The target is tubulin-specific chaperone A from Crustacea.

Target sequence: MADPRLKQIRIKTGVVNRIAKEKQSYEKETETEKNRLLKFKENGGDSHVLKKQEEVIQESAMMITDCQKRLTAAYADLKAILENEKDLSETEEFQNASKALELALPHF

Starting nanobody (VHH) sequence: QVQLQESGGGLVQAGGSLRLSCAASGHTSSIENMGWFRQAPGKEREFVGAIELSLGVTSYADSVKDRFTISRDNAKNTVYLEMNNLKPEDTAVYYCAAPAWSRRGGGPVLQYNYWGQGTQVTVSS

Backbone model:
Amino acid sequence: MADPRLKQIRIKTGVVNRIAKEKQSYEKETETEKNRLLKFKENGGDSHVLKKQEEVIQESAMMITDCQKRLTAAYADLKAILENEKDLSETEEFQNASKALELALPHF
Amino acid sequence: QVQLQESGGGLVQAGGSLRLSCAASGHTSSIENMGWFRQAPGKEREFVGAIELSLGVTSYADSVKDRFTISRDNAKNTVYLEMNNLKPEDTAVYYCAAPAWSRRGGGPVLQYNYWGQGTQVTVSS
Repeated sequence: MADPRLKQIRIKTGVVNRIAKEKQSYEKETETEKNRLLKFKENGGDSHVLKKQEEVIQESAMMITDCQKRLTAAYADLKAILENEKDLSETEEFQNASKALELALPHF
Repeated sequence: QVQLQESGGGLVQAGGSLRLSCAASGHTSSIENMGWFRQAPGKEREFVGAIELSLGVTSYADSVKDRFTISRDNAKNTVYLEMNNLKPEDTAVYYCAAPAWSRRGGGPVLQYNYWGQGTQVTVSS
């Protein structure tokens, strides 16, 4: 019937893709907030507001670091499964997992 | 612990080809991926492509897809970037990079932390 290895591959593929997308979102947010901070500084912004904006940027950067740790673990887990299950290389699940590894490579 | 050295850069006419090499030395058994990046004058460093060394999975930036190919020679601990149909906008310093394990932020993380010195590629029109 259904091969449990294929279900495992699908689940772990989804974890990698979700974390990679989450990391990308925080990277965009951090870049946006850094640009806002730069403009605020150029306009002689209030020091209390500057400190608050810096805290927001630091919080986003910590989330990027957290995503990198989670992505590292999820990537390693999925890669190990594919290394052990090369017999499944023609399945849609294996090919989608390989695509997830491909999309994650820029992050390492 | 790990040293990376690029070679093969130079001046080439538009439409031409170059092959870059990245040789790894030192503690190379810990290297699982190798990446290529580039930086044009006045621009941020950008991802070009990468290869995962066990499964052979490759990844490419859209701007170089179908023109650039990454391969490796396991016996020499070397990866290659084969660049075809080069365009003036490909002019940049090209860097190879490898991830390193670190314990920053209270846990093990893998990120591109080993970098070569870079090799200049100049594409004339």

All structures and outcomes here are computed predictions, and none is a measurement.

The first step is V57I in the binder's CDR2, and under it predicted affinity for the target goes up. Val57 rests against target Leu101 and Glu102, and isoleucine keeps both while also reaching Ser98. The extra methylene probably covers this helix more fully, although binder Asn33 loses its contact with target Leu105. V57I is carried forward.

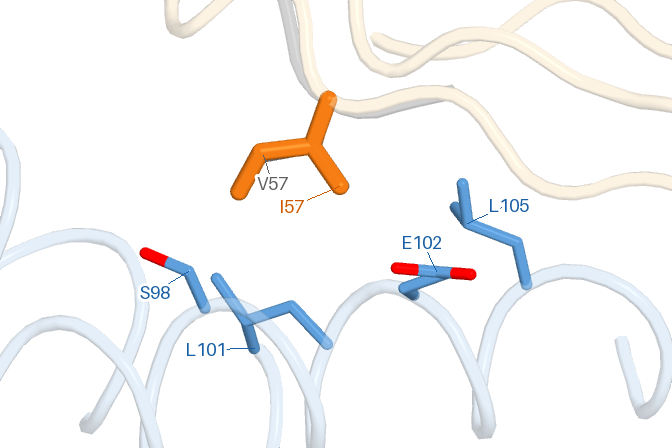
V57I, with the old side chain in gray, the new one in orange, and target Ser98, Leu101, Glu102 and Leu105 in blue. These views use one predicted model apiece and draw its polar contacts as dashes; the text counts only contacts that most of the models share.

The I51M variant, also in CDR2, shows essentially unchanged predicted binding. Isoleucine and methionine both only graze target Leu105, so the more flexible side chain seems to have little to gain. Ile51 stays.

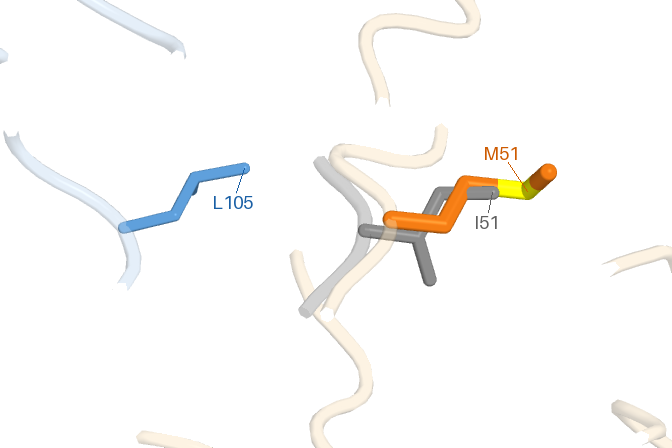
I51M beside target Leu105.

If S59R is tested, it is expected to come out far behind the best design so far. Ser59 in CDR2 hydrogen-bonds to the backbone of target Glu102 and lies against Glu102 and Leu105. Arginine gains a salt bridge to Glu102 and contact with target Pro106, but gives up the backbone bond and brings its positive charge near target Lys99. Those costs apparently outweigh the gains, and Ser59 stays.

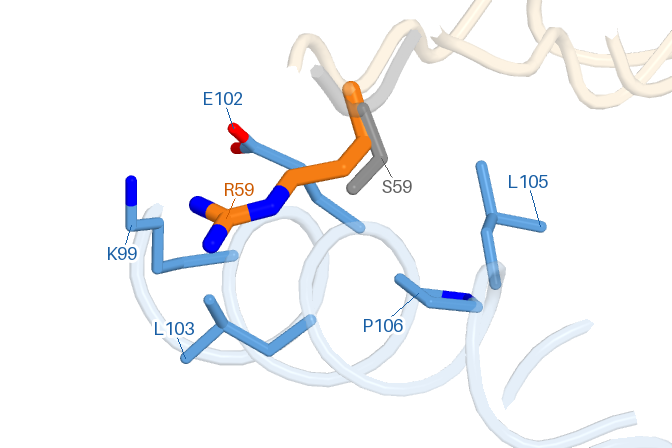
S59R with target Lys99, Glu102, Leu105 and Pro106.

L110D, in CDR3, is predicted to make the binder bind far worse. Leu110 sits against target Thr72 and Phe108, and its backbone hydrogen-bonds to Gln68 and Thr72. Aspartate holds no stable contact, plausibly because a carboxylate is costly to bury there. Binder Asn33, Trp101 and Tyr112 also lose interactions, and new ones from Ser59 and Gln111 do not compensate. The mutation is dropped.

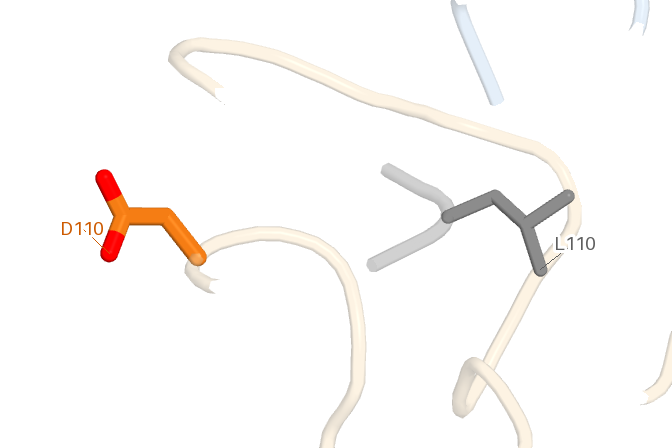
L110D, with the old binder laid onto the new pose and no target residue close enough to draw.

Judged against the best design so far, the T58I variant has a firmer predicted hold on the target. Thr58 in CDR2 only brushes target Glu102 and Leu105, and isoleucine brushes just Glu102, so the contacts do not explain the gain. T58I is kept alongside V57I.

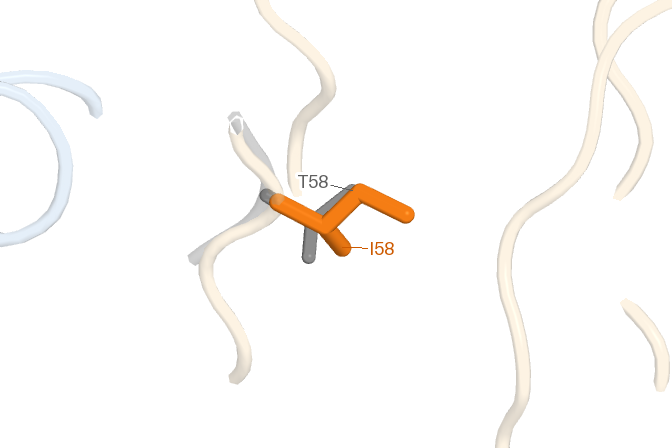
T58I, with no target residue close enough to draw.

Under V109I, in CDR3, predicted affinity holds steady. Either side chain lies against target Gln68 and Lys69, and the added carbon finds no new partner. Val109 stays.

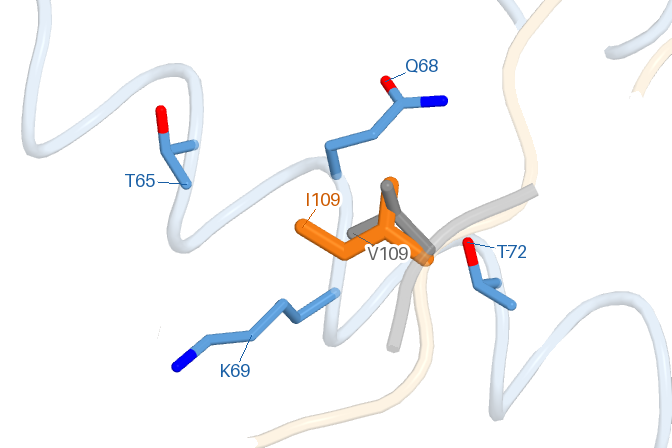
V109I with target Thr65, Gln68, Lys69 and Thr72.

The P108K variant shows much poorer predicted binding. Binder Pro108, in CDR3, only skims target Lys69, whereas lysine meets target Phe108 and forms a backbone-to-backbone hydrogen bond with it. The change of partner suggests that the loop sits differently, and less favorably despite the new contacts. The mutation is dropped.

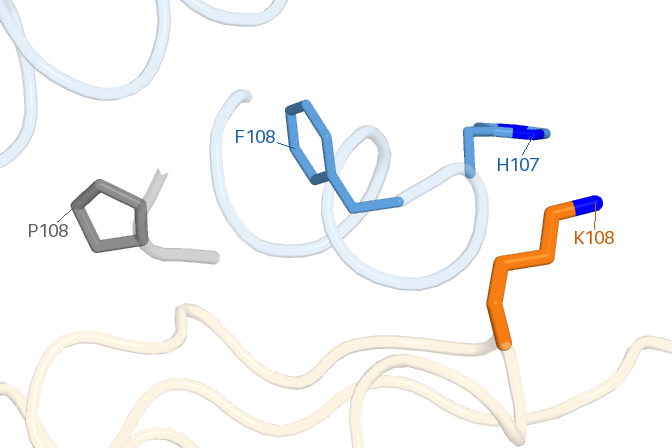
P108K with target His107 and Phe108, the old binder laid onto the new pose.

With R104S, the binder is predicted to bind about as before. Neither arginine nor serine makes a lasting target contact from this CDR3 position, so the charge appears dispensable. The best design so far keeps Arg104.

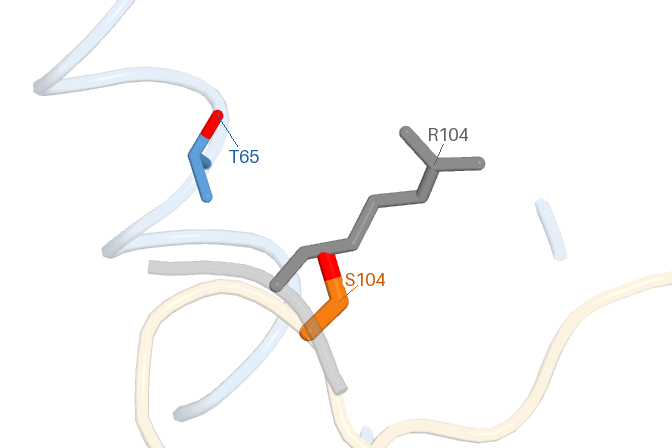
R104S near target Thr65.

If E52L, R104S and L110V are tested together, they are expected to come out far behind the best design so far. The variant cannot be placed reliably on the target, so its contacts are unknown. Beforehand, Glu52 in CDR2 forms a salt bridge with target Lys79, and binder Leu110 engages target Gln68, Thr72 and Phe108. R104S is neutral alone, which casts suspicion on the other two mutations, but this step cannot separate them. The combination is dropped.

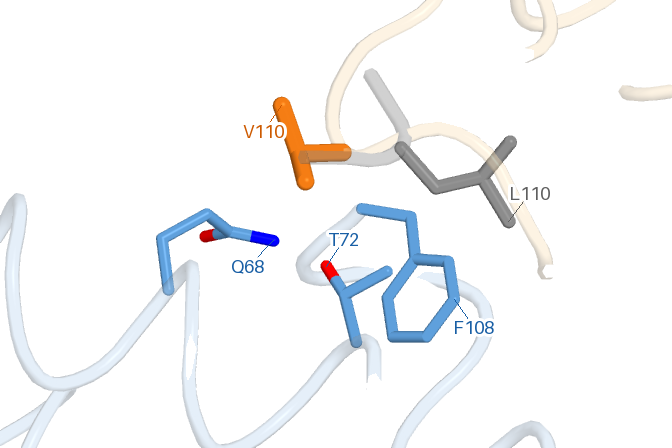
L110V with target Gln68, Thr72 and Phe108.

Against the best design so far, the variant combining E52L, P99L and P108L has a firmer predicted hold. Leu52 gives up the salt bridge but still lies against target Lys79 and Leu105, adds Leu101, and removes a negative charge from beside target Glu83. In CDR3, Leu99 reaches target Phe108, where Pro99 by now has no stable contact, and Leu108 settles on target Thr72 in place of proline's faint touch on Lys69.

The surroundings adjust as well. Binder Phe47 gains target Leu105, and the backbone of binder Ser54 bonds to target Lys86. Binder Leu110 gains target Lys69 but loses Phe108 and its backbone bond to Thr72, which binder Trp101 also leaves. Broader nonpolar packing is a plausible reason for the gain, though no single mutation can take the credit. Since Leu52 is tolerated here, L110V becomes the likelier culprit in the previous step. All three new leucines are carried forward.

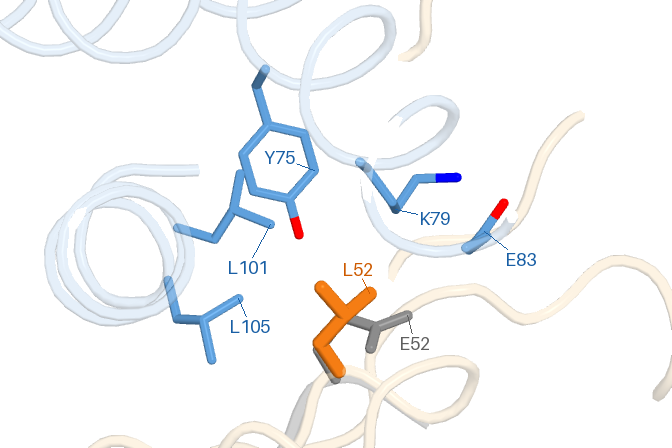
E52L with target Tyr75, Lys79, Glu83, Leu101 and Leu105.

Under E32N, R103N and V109I together, predicted affinity falls sharply, and no dependable binding pose emerges. In the best design so far, Glu32 in CDR1 only grazes target Lys79, Arg103 in CDR3 has no stable partner, and binder Val109 just brushes target Thr72. Such light contacts do not reveal which mutation is responsible. None is kept.

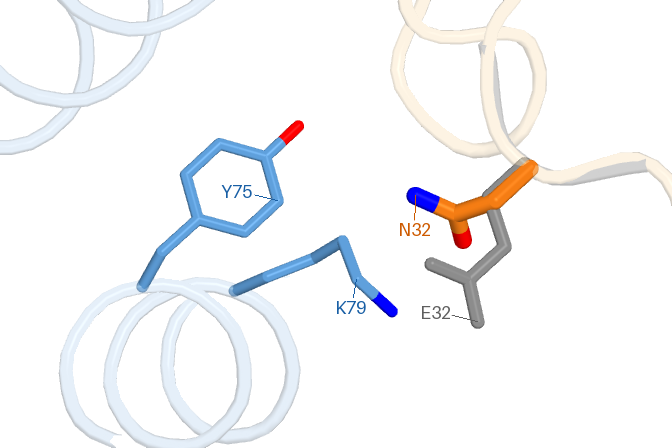
E32N with target Tyr75 and Lys79, the variant laid onto the earlier design's pose.

The variant with S54R, I57A and S59P shows much poorer predicted binding and has no reliable pose. All three mutations replace engaged CDR2 residues: Ser54 bonds to target Glu83 and Lys86, Ile57 covers target Ser98, Leu101 and Glu102, and Ser59 bonds to the Glu102 backbone. Arginine may crowd its site, alanine offers less surface, and proline lacks the hydroxyl, but their shares of the loss are unknown. All are dropped.

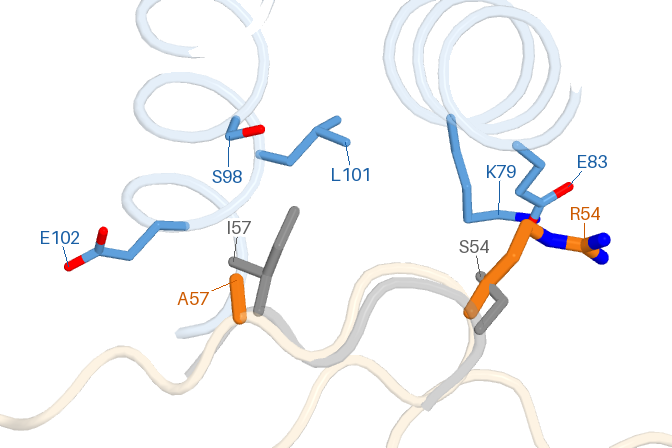
S54R and I57A with target Lys79, Glu83, Ser98, Leu101 and Glu102, the variant laid onto the earlier design's pose.

If W101G is tested, it is expected to fall far behind the best design so far. Trp101 in CDR3 no longer has a steady target contact, yet the glycine variant cannot be placed with confidence. The contacts do not explain this; perhaps the large ring supports a loop shape that flexible glycine cannot hold. Trp101 stays.

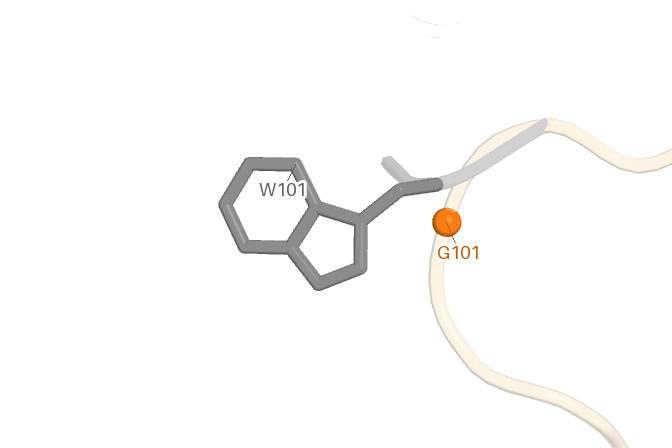
W101G, with the variant laid onto the earlier design's pose and no target residue close enough to draw.

E32N alone is predicted to make the binder bind far worse, again without a trustworthy pose. It is therefore enough to account for the loss seen when it accompanies R103N and V109I. Binder Glu32 forms a salt bridge with target Lys79 in the starting design and now only grazes it, but its charge may still matter, particularly with binder Glu52 gone. Glu32 stays.

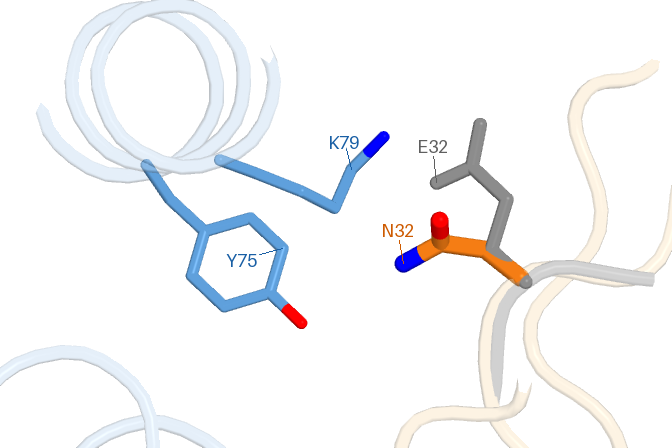
E32N near target Tyr75 and Lys79, the variant laid onto the earlier design's pose.

With V109I alone, the predicted hold is looser than that of the best design so far. Valine's light touch on target Thr72 gives way to isoleucine resting on Lys69. Binder Trp101 gains target Thr72 and Ala76, and binder Leu110 recovers its backbone bond to Thr72. However, binder Asn33 loses its hydrogen bond to target Tyr75, and binder Ala50 and Leu52 come off target Leu105. The same mutation is neutral in the earlier background, so the altered CDR3 may accommodate it only at the expense of contacts elsewhere. Val109 stays.

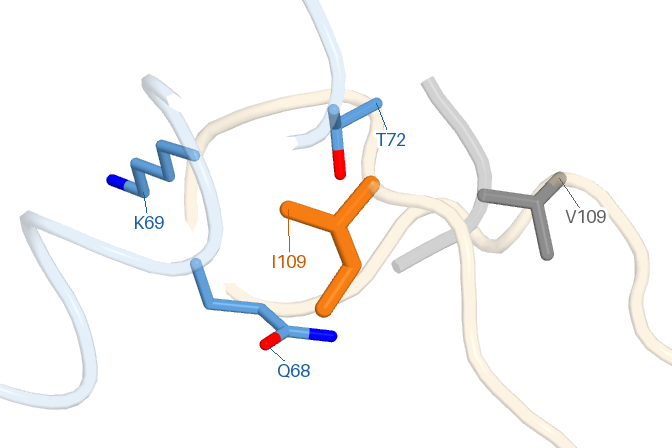
V109I with target Gln68, Lys69 and Thr72.

Under R103N alone, predicted affinity holds steady. Neither residue has a lasting target contact, which suggests that this mutation is a bystander in the earlier combination. Arg103 stays.

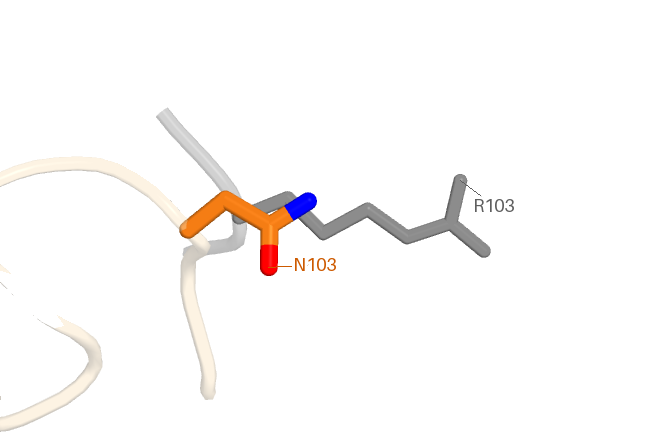
R103N, with no target residue close enough to draw.

The Y112R variant shows much poorer predicted binding. Tyr112 in CDR3 hydrogen-bonds to the backbone of target Leu105 and leans on Phe108, whereas arginine scarcely reaches Phe108. The pose shifts, taking binder Phe47 and Ala50 off target Leu105 and binder Leu52 off target Lys79. Tyrosine's ring and hydroxyl probably help seat the whole binder, and it stays.

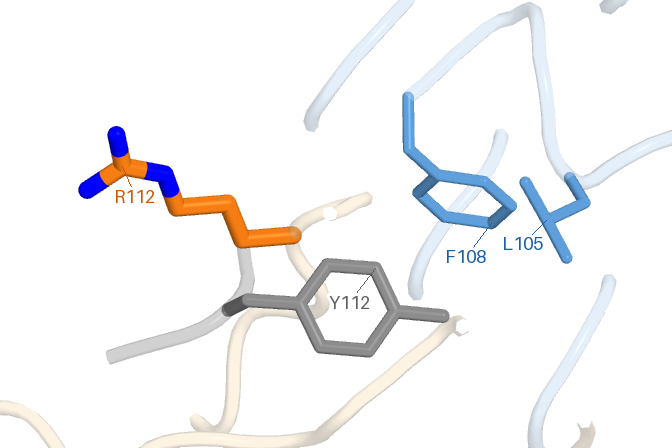
Y112R with target Leu105 and Phe108.

The best design overall carries E52L, V57I, T58I, P99L and P108L. It is predicted to bind far better than the starting design, with a confidently modelled interface.

Final sequence: QVQLQESGGGLVQAGGSLRLSCAASGHTSSIENMGWFRQAPGKEREFVGAILLSLGIISYADSVKDRFTISRDNAKNTVYLEMNNLKPEDTAVYYCAALAWSRRGGGLVLQYNYWGQGTQVTVSS

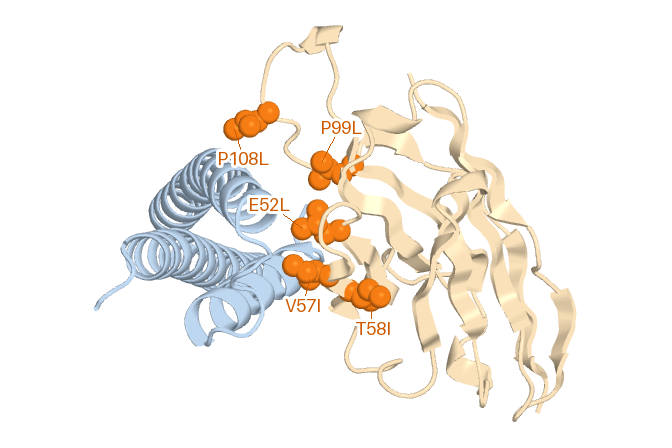
The final complex, with the target in pale blue, the binder in pale orange and the side chains that differ from the start as orange spheres.

The predictions favor a binder that covers this target's helices with nonpolar side chains. Binder Phe47, Ala50, Leu52 and Ile57 cover the stretch around target Leu101 and Leu105, while binder Leu55 meets target Leu82 and Glu83. In CDR3, Leu108 and Leu110 cover target Thr72, and Leu99, Gln111 and Tyr112 gather at target Phe108. The leucines at binder positions 52, 99 and 108 are supported only as a set. Hydrogen bonds complete the fit, running from binder Asn33 to target Tyr75, Ser54 to target Glu83 and Lys86, Ser59 and Tyr112 to the target backbone, and the Leu110 backbone to target Gln68.

The predictions also favor keeping binder Glu32, Ile58, Trp101 and Val109, although they touch the target little or not at all. They disfavor the charged replacements tried at binder positions 59, 108, 110 and 112, even where a new salt bridge or hydrogen bond appears. Those sites fare best with a small hydroxyl at 59, nonpolar residues at 108 and 110, and a hydrogen-bonding aromatic ring at 112.